The target is a CxxC motif-containing protein from Clostridia, possibly just one domain of it. Its binding site combines a helical face with a neighbouring strand and loop.

Target sequence: MIEKKTIICIGCPKGCSIKISHDGGSIQDISGYTCKKGLEYAQNELISPKRILTSTIKIKNGDPPLLPVKTKDAISKGKIFDCMKEICKIELQAPVALGTIVKSNIGGTGVDLVATNNISVKYAQLV

Starting binder, a 64-residue minibinder: GHPLYREVKTFNSEKERENAIMERIIKLLDEGAGAMLLVDPDDSYILKERDKKGNTWETTYRVN

Predicted structure:
């Protein structure tokens, strides 16, 4: 399957839009670059080190009222903001168990977002 | 309590704001720090950060 990707090169001041065609990580074509640094940037971005994204979401009636989460596997850094935009819209109801899949395929990455702690229900103060 | 630091950053476009937020999140992840993104009712993003010393930073990202 040939997939197409467009990236903005940050390796030079022009900020070229680089188009990459690839098949399961094998580069088929790269265009839109104007210098060798742009070509290398596009190649490295396709193979670039990924990062585990960690964050926190709001949790209703939780103690504490915040749930730590992470992506189950590393994701490309170019997807981090898209993932964070989805994460910021999530609100769960306590209790939540460690390892719960909070959102599948976060940000279109193919990676699940999971809870990294148990959060118990907060006891209301009775007055 | 922990000190709370607040800043506001304003951008000319949503793309510039997104890039700034993404860059900050990447730096925090590389430092092993955590962050939380919130959306304010006025269409602002608020990035809450907690440093290693326990200080809380809130940066509001607005488009002009």
């Amino acid at each position: 399957m040939i997939e197409k990707k467009t990236i903005i090169c940050i390796g030079c001041p022009k900020g070229c839009s680089i188009k990459i065609s690839h098949d399961g990580g094998s580069i088929q074509d790269i265009s839109g670059y104007t210098c060798k640094k742009g070509l290398e940037y596009a190649q490295n971005e396709l193979i670039s080190p990924k990062r585990i994204l960690t964050s926190t979401i709001k949790i209703k009636n939780g103690d504490p009222p915040l749930l730590p989460v992470k992506t189950k596997d590393a994701i490309s850094k170019g997807k981090i903001f898209d993932c964070m935009k989805e994460i910021c819209k999530i609100e769960l109801q306590a209790p939540v168990a460690l390892g719960t899949i909070v959102k599948s395929n976060i940000g279109g990455t193919g990676v699940d977002l999971v809870a990294t702690n148990n959060i118990s229900v907060k006891y209301a103060q009775l007055v | 309590g922990h000190p709370l630091y607040r800043e506001v950053k304003t951008f000319n476009s949503e793309k510039e704001r997104e890039n700034a937020i993404m860059e900050r999140i990447i730096k925090l992840l590389d430092e092993g720090a955590g962050a939380m993104l919130l959306v304010d009712p006025d269409d602002s993003y608020i990035l809450k950060e907690r440093d290693k010393k326990g200080n809380t930073w809130e940066t509001t990202y607005r488009v002009n």

The target's helical face presents K77, I80, F81, M84, K85 and C88, while its loop and strand run from R51 to K58, with L66 nearby. The binder meets them with its first helix and its second and third strands. All structures and binding outcomes here are computed, not measured. Each trial alters the best design so far, the incumbent, and is judged against it.

Trial 1. Consider M22V, in the binder's helix. Does it raise, lower or preserve predicted binding?

Result: It raises it by a wide margin. Methionine only grazes the target's K77, G78 and F81, whereas valine packs against K77, I80 and F81. The compact, branched side chain probably seats better on this hydrophobic patch than a long, flexible one. Nearby, the binder's I26 gains contact with the target's R51. The variant becomes the incumbent.

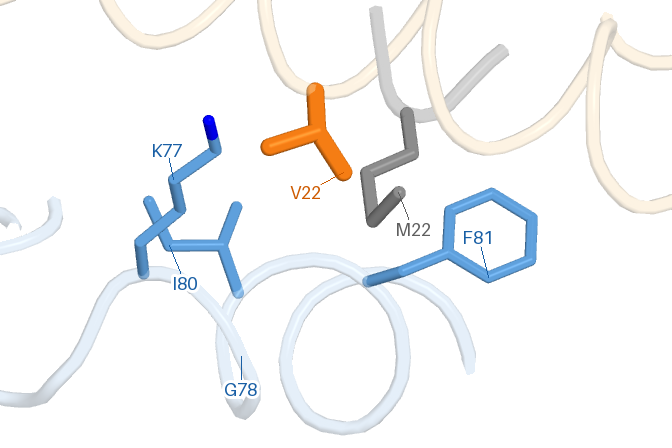
M22V beside target K77, G78, I80 and F81, with the old side chain gray, the new one orange and target residues blue. Dashes in these pictures mark polar contacts in a single prediction; a bond that most other predictions lack is treated as absent in the text.

Trial 2. Is predicted binding worse or better with A35M/D40K, both in the binder's second strand?

Result: Much better. Alanine already hydrogen-bonds through its backbone to the target's S55. Methionine keeps that bond, adds backbone pairing with the target's T56 and packs on its M84, linking the strand edge to the helical face. Position 40 has no steady target contact before or after. That suggests M35 matters more, but the substitutions are not tested separately. Both carry forward.

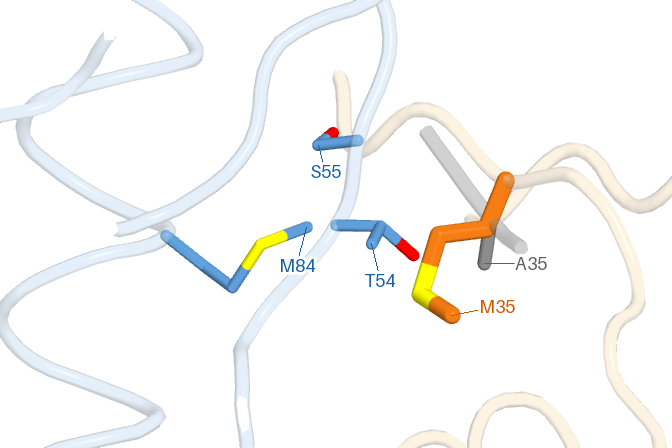
A35M with target T54, S55 and M84.

Trial 3. Is predicted binding impaired by E18L, in the binder's helix?

Result: Yes, severely. Glutamate packs on the target's F81, and leucine extends that contact to M84 and K85. But the pose shifts: the binder's I21 leaves F81, and its V22 and E23 lose the target's K77. The added hydrophobic contact may pull the helix out of a better arrangement, so the incumbent stays.

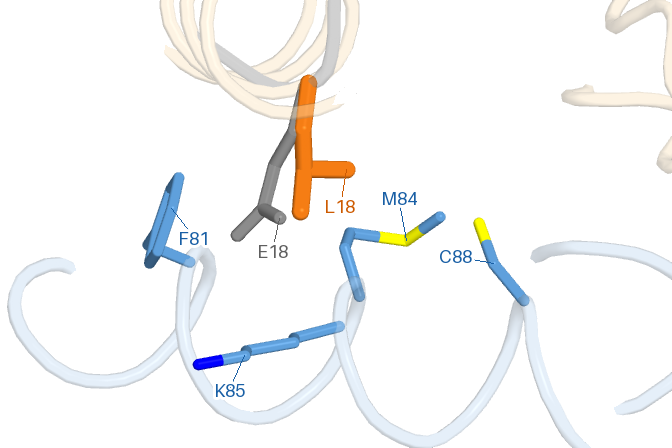
E18L near target F81, M84, K85 and C88, with the old binder overlaid on the new pose.

Trial 4. Can you say whether M36S/L38F, in the second strand, raises predicted binding?

Result: It doesn't; it lowers it. The binder's M36 lies against the target's T56, K58 and L66, while little serine only skims the surface. Phenylalanine at 38 remains marginal, like the leucine it replaces, and the binder's M35 loses a backbone hydrogen bond to T56. Lost packing at 36 is a plausible cause, though the paired change leaves that open.

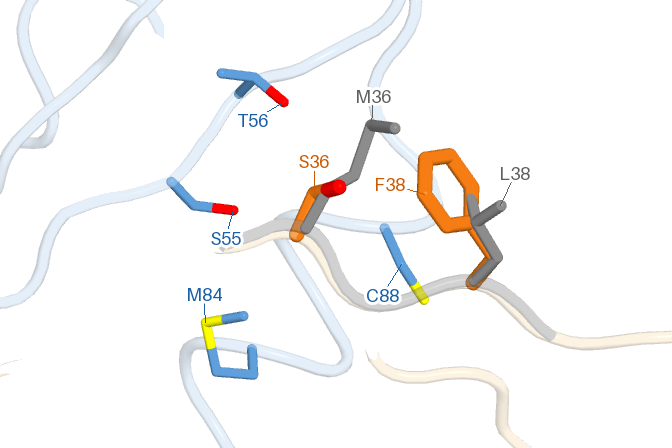
M36S/L38F near target S55, T56, M84 and C88, with the old binder overlaid on the new pose.

Trial 5. What is the net effect on predicted binding when the incumbent takes M35E?

Result: A net loss. Glutamate rests on the target's T56 but gives up methionine's backbone bonds to S55 and T56 and its packing on M84. The binder's M36 also loses T56. A charged side chain probably suits the space beside M84 poorly, and the strand pairing appears to suffer with it.

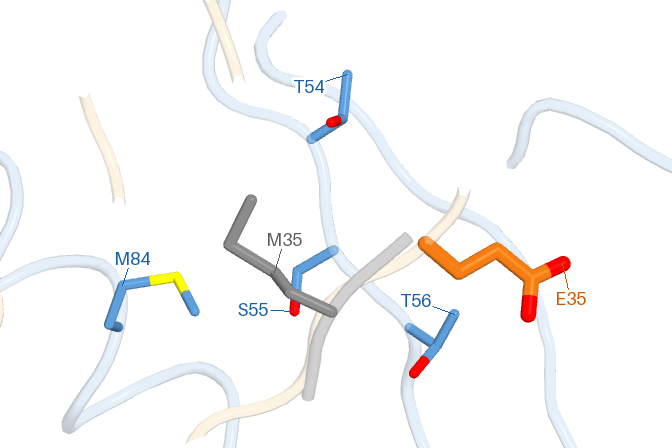
M35E with target T54, S55, T56 and M84.

Trial 6. Consider E23R, in the binder's helix. Does predicted binding rise, fall or hold?

Result: It holds. Glutamate forms a salt bridge with the target's K77, while arginine finds no lasting contact, and the binder's V22 loses the target's I80. Since even reversing the charge is tolerated, the bridge seems to contribute little. The incumbent keeps E23.

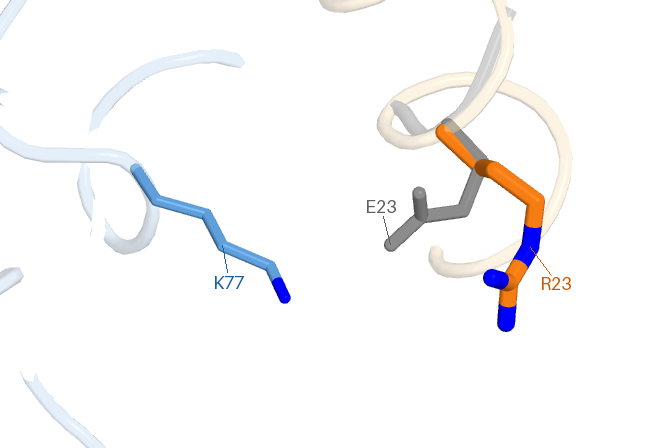
E23R beside target K77.

Trial 7. Is predicted binding worse or better with E23Q?

Result: Neither; it is essentially unchanged. Neutral glutamine only brushes the target's K77, and the salt bridge is again gone. This fits the arginine result, perhaps because water competes well for a charge pair at the rim of an interface. The incumbent stands.

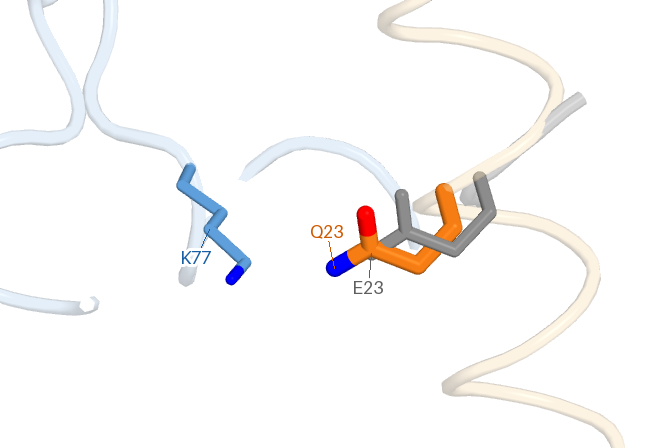
E23Q beside target K77.

Trial 8. Is predicted binding impaired by I21R, in the binder's helix?

Result: Yes, heavily. Isoleucine packs on the target's F81, but with arginine the binder cannot be placed reliably, so there are no new contacts to interpret. A long, positive side chain may be a poor replacement here, especially with the target's K85 nearby.

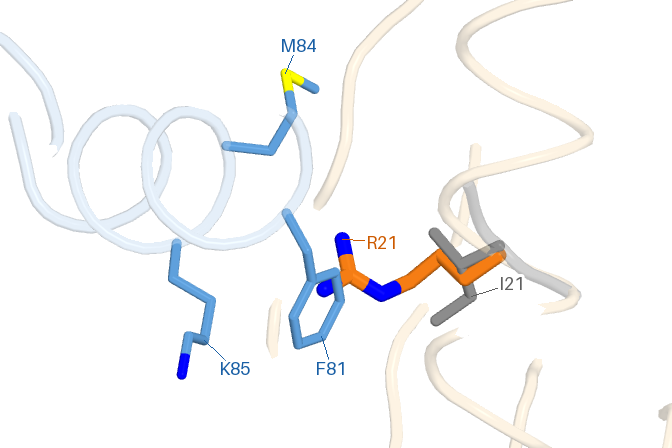
I21R near target F81, M84 and K85, with the variant overlaid on the incumbent's pose.

Trial 9. Does I26Q, further along the same helix, raise predicted binding?

Result: It doesn't; it lowers it sharply. Isoleucine packs on the target's R51, K77 and I80, and glutamine retains only K77 and I80. The binder's V22, E23 and L29 each lose contact too. Lysine and arginine have greasy stems beneath their charged tips, which probably explains why a hydrophobic residue suits this spot better than an amide.

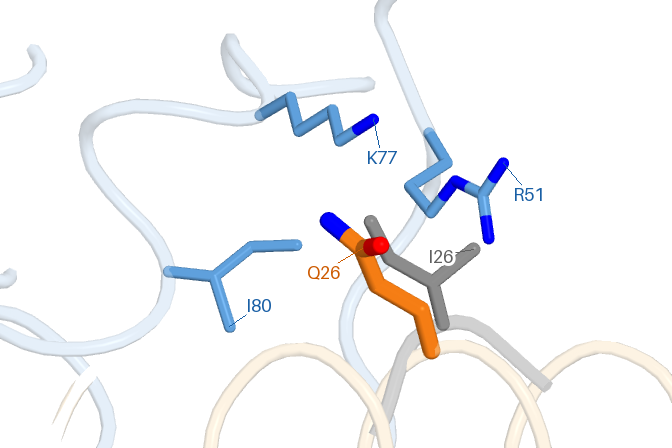
I26Q with target R51, K77 and I80.

Trial 10. What does I21M do to the incumbent's predicted binding overall?

Result: It brings a large net loss. Methionine still packs on the target's F81, but along the helix the binder's V22, I25 and I26 lose the target's I80, M84 and R51, respectively. Being hydrophobic is apparently not enough at 21, where shape may help set how the whole helix lies.

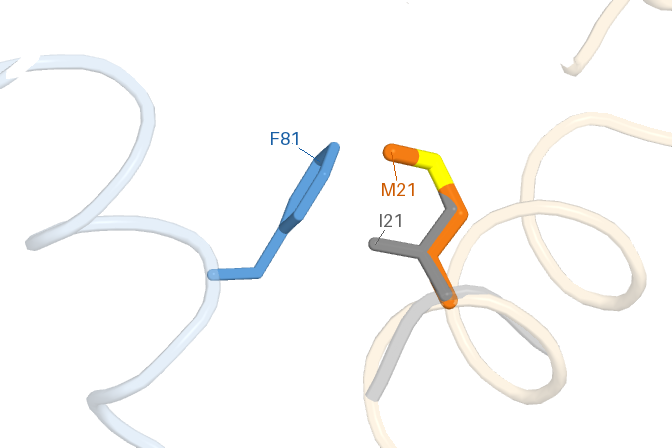
I21M beside target F81, with the old binder overlaid on the new pose.

Trial 11. Consider I21V. Does it raise, lower or preserve predicted binding?

Result: It lowers it, though less than arginine or methionine does. Valine keeps the target's F81, and the binder's V39 even gains its C88, so the contacts don't explain the drop. One reading of all the variants at 21 is that the position needs both isoleucine's branching and its volume, and valine supplies only the branching.

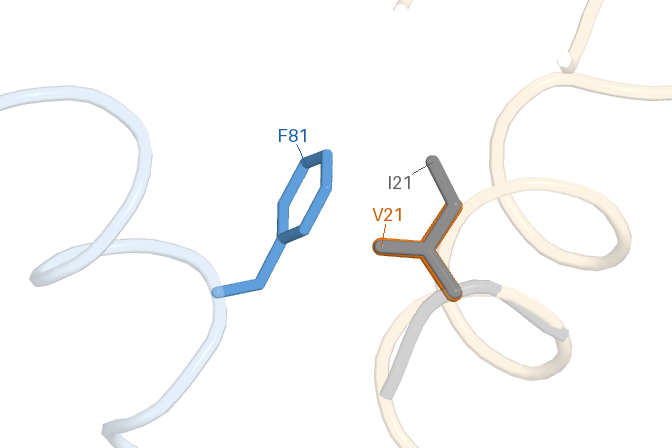
I21V beside target F81.

Trial 12. Is predicted binding worse or better with E18L/Y45N, spanning the helix and third strand?

Result: Far worse. Leucine adds the target's K85 to its F81 contact, but the pose shifts again and the binder's I21 comes off F81. Asparagine gives up tyrosine's packing on F81 and K85 and merely grazes the target's C88. Because E18L already does great harm alone, the cost of Y45N cannot be read from this trial.

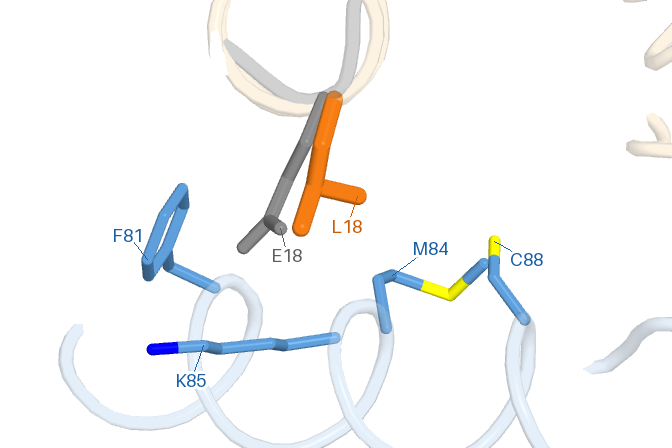
E18L near target F81, M84, K85 and C88, with the old binder overlaid on the new pose.

Trial 13. Is predicted binding impaired by E18Q/I25V, both in the binder's helix?

Result: No, it's preserved. Glutamine packs on the target's F81 as glutamate does, and the smaller valine keeps the target's I80 while losing M84. Set beside E18L, this suggests that position 18 needs a polar side chain more than a charge, although the paired substitutions could mask each other. Neither is carried forward.

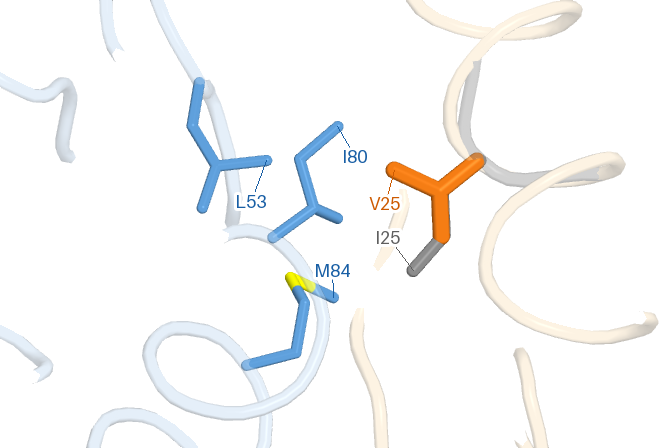
I25V near target L53, I80 and M84, with the old binder overlaid on the new pose.

Trial 14. Can you say whether L29E/L38M, in the helix and second strand, raises predicted binding?

Result: It doesn't; it lowers it greatly. The binder's L29 packs on the target's R51, L53 and T54. Glutamate keeps R51 and forms a salt bridge with it, but abandons L53 and T54. Position 38 stays marginal as methionine. Trading hydrophobic packing for a charge pair is the likelier cause, though neither substitution is isolated.

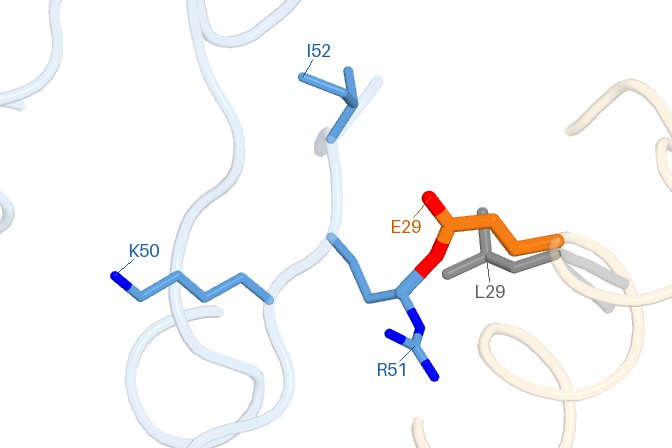
L29E near target K50, R51 and I52, with the old binder overlaid on the new pose.

Trial 15. What is the net effect on predicted binding of giving the incumbent I25W?

Result: A large net loss. Isoleucine sits on the target's I80 and M84. Tryptophan keeps M84 and reaches L53 and S55, but leaves I80. Meanwhile the binder's M35 loses M84, and its Y45 loses the target's K85. With valine tolerated here alongside E18Q, the likely problem is bulk that crowds the neighbours.

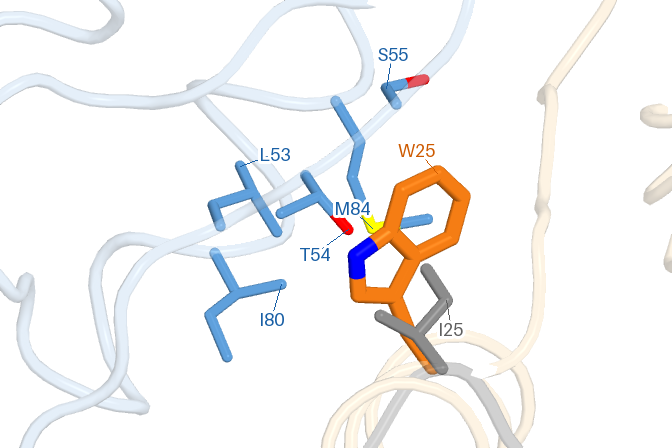
I25W with target L53, T54, S55, I80 and M84.

Trial 16. Consider V39I, in the second strand. Does predicted binding rise, fall or hold?

Result: It holds. Valine only just reaches the target's C88, and the longer isoleucine packs against it. This peripheral contact seems to add little, and the incumbent keeps V39.

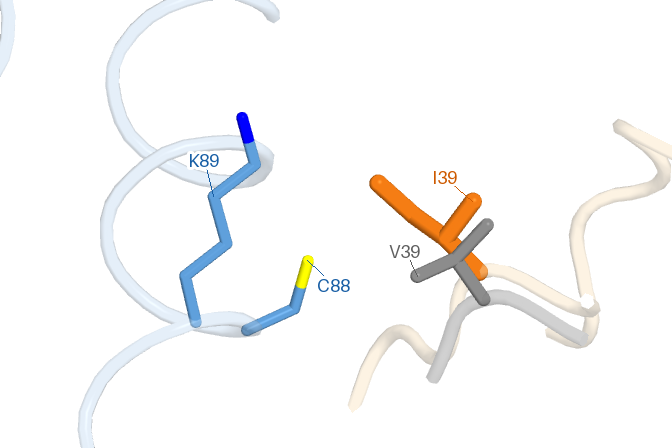
V39I beside target C88 and K89.

The best design overall is M22V/A35M/D40K, from trial 2. It has a confidently modelled interface and is predicted to bind far better than the start.

Final sequence: GHPLYREVKTFNSEKERENAIVERIIKLLDEGAGMMLLVKPDDSYILKERDKKGNTWETTYRVN

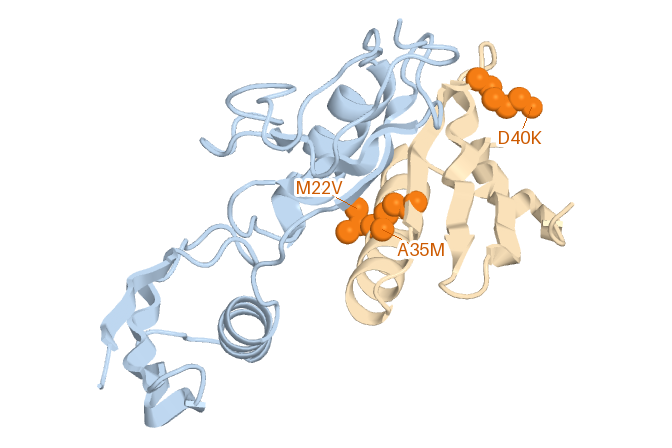
The final complex, with the target pale blue, the binder pale orange and side chains that differ from the start as orange spheres.

The predictions favor a binder helix that lays closely fitted, branched hydrophobic residues across the target's I80, F81, M84 and L53 and the stems of its K77 and R51. That means isoleucine at binder positions 21 and 26, valine at 22, isoleucine or perhaps valine at 25, and probably leucine at 29. Position 18, beside the target's F81, does best staying polar.

They also favor a binder strand that pairs with the target's S55 and T56, with methionine at 35 reaching its M84 and, less certainly, methionine at 36 covering its T56, K58 and L66. The binder's D30, L37 and Y45 contact the target's R51, M84 and F81, respectively, but their individual worth is untested. Positions 23 and 39 tolerate the changes tried.

The things to avoid, by these predictions, are charged or polar residues in the hydrophobic core, even where a salt bridge is on offer, along with excess bulk at 25 and leucine at 18. Extra contact seems useful only when the surrounding packing stays in place.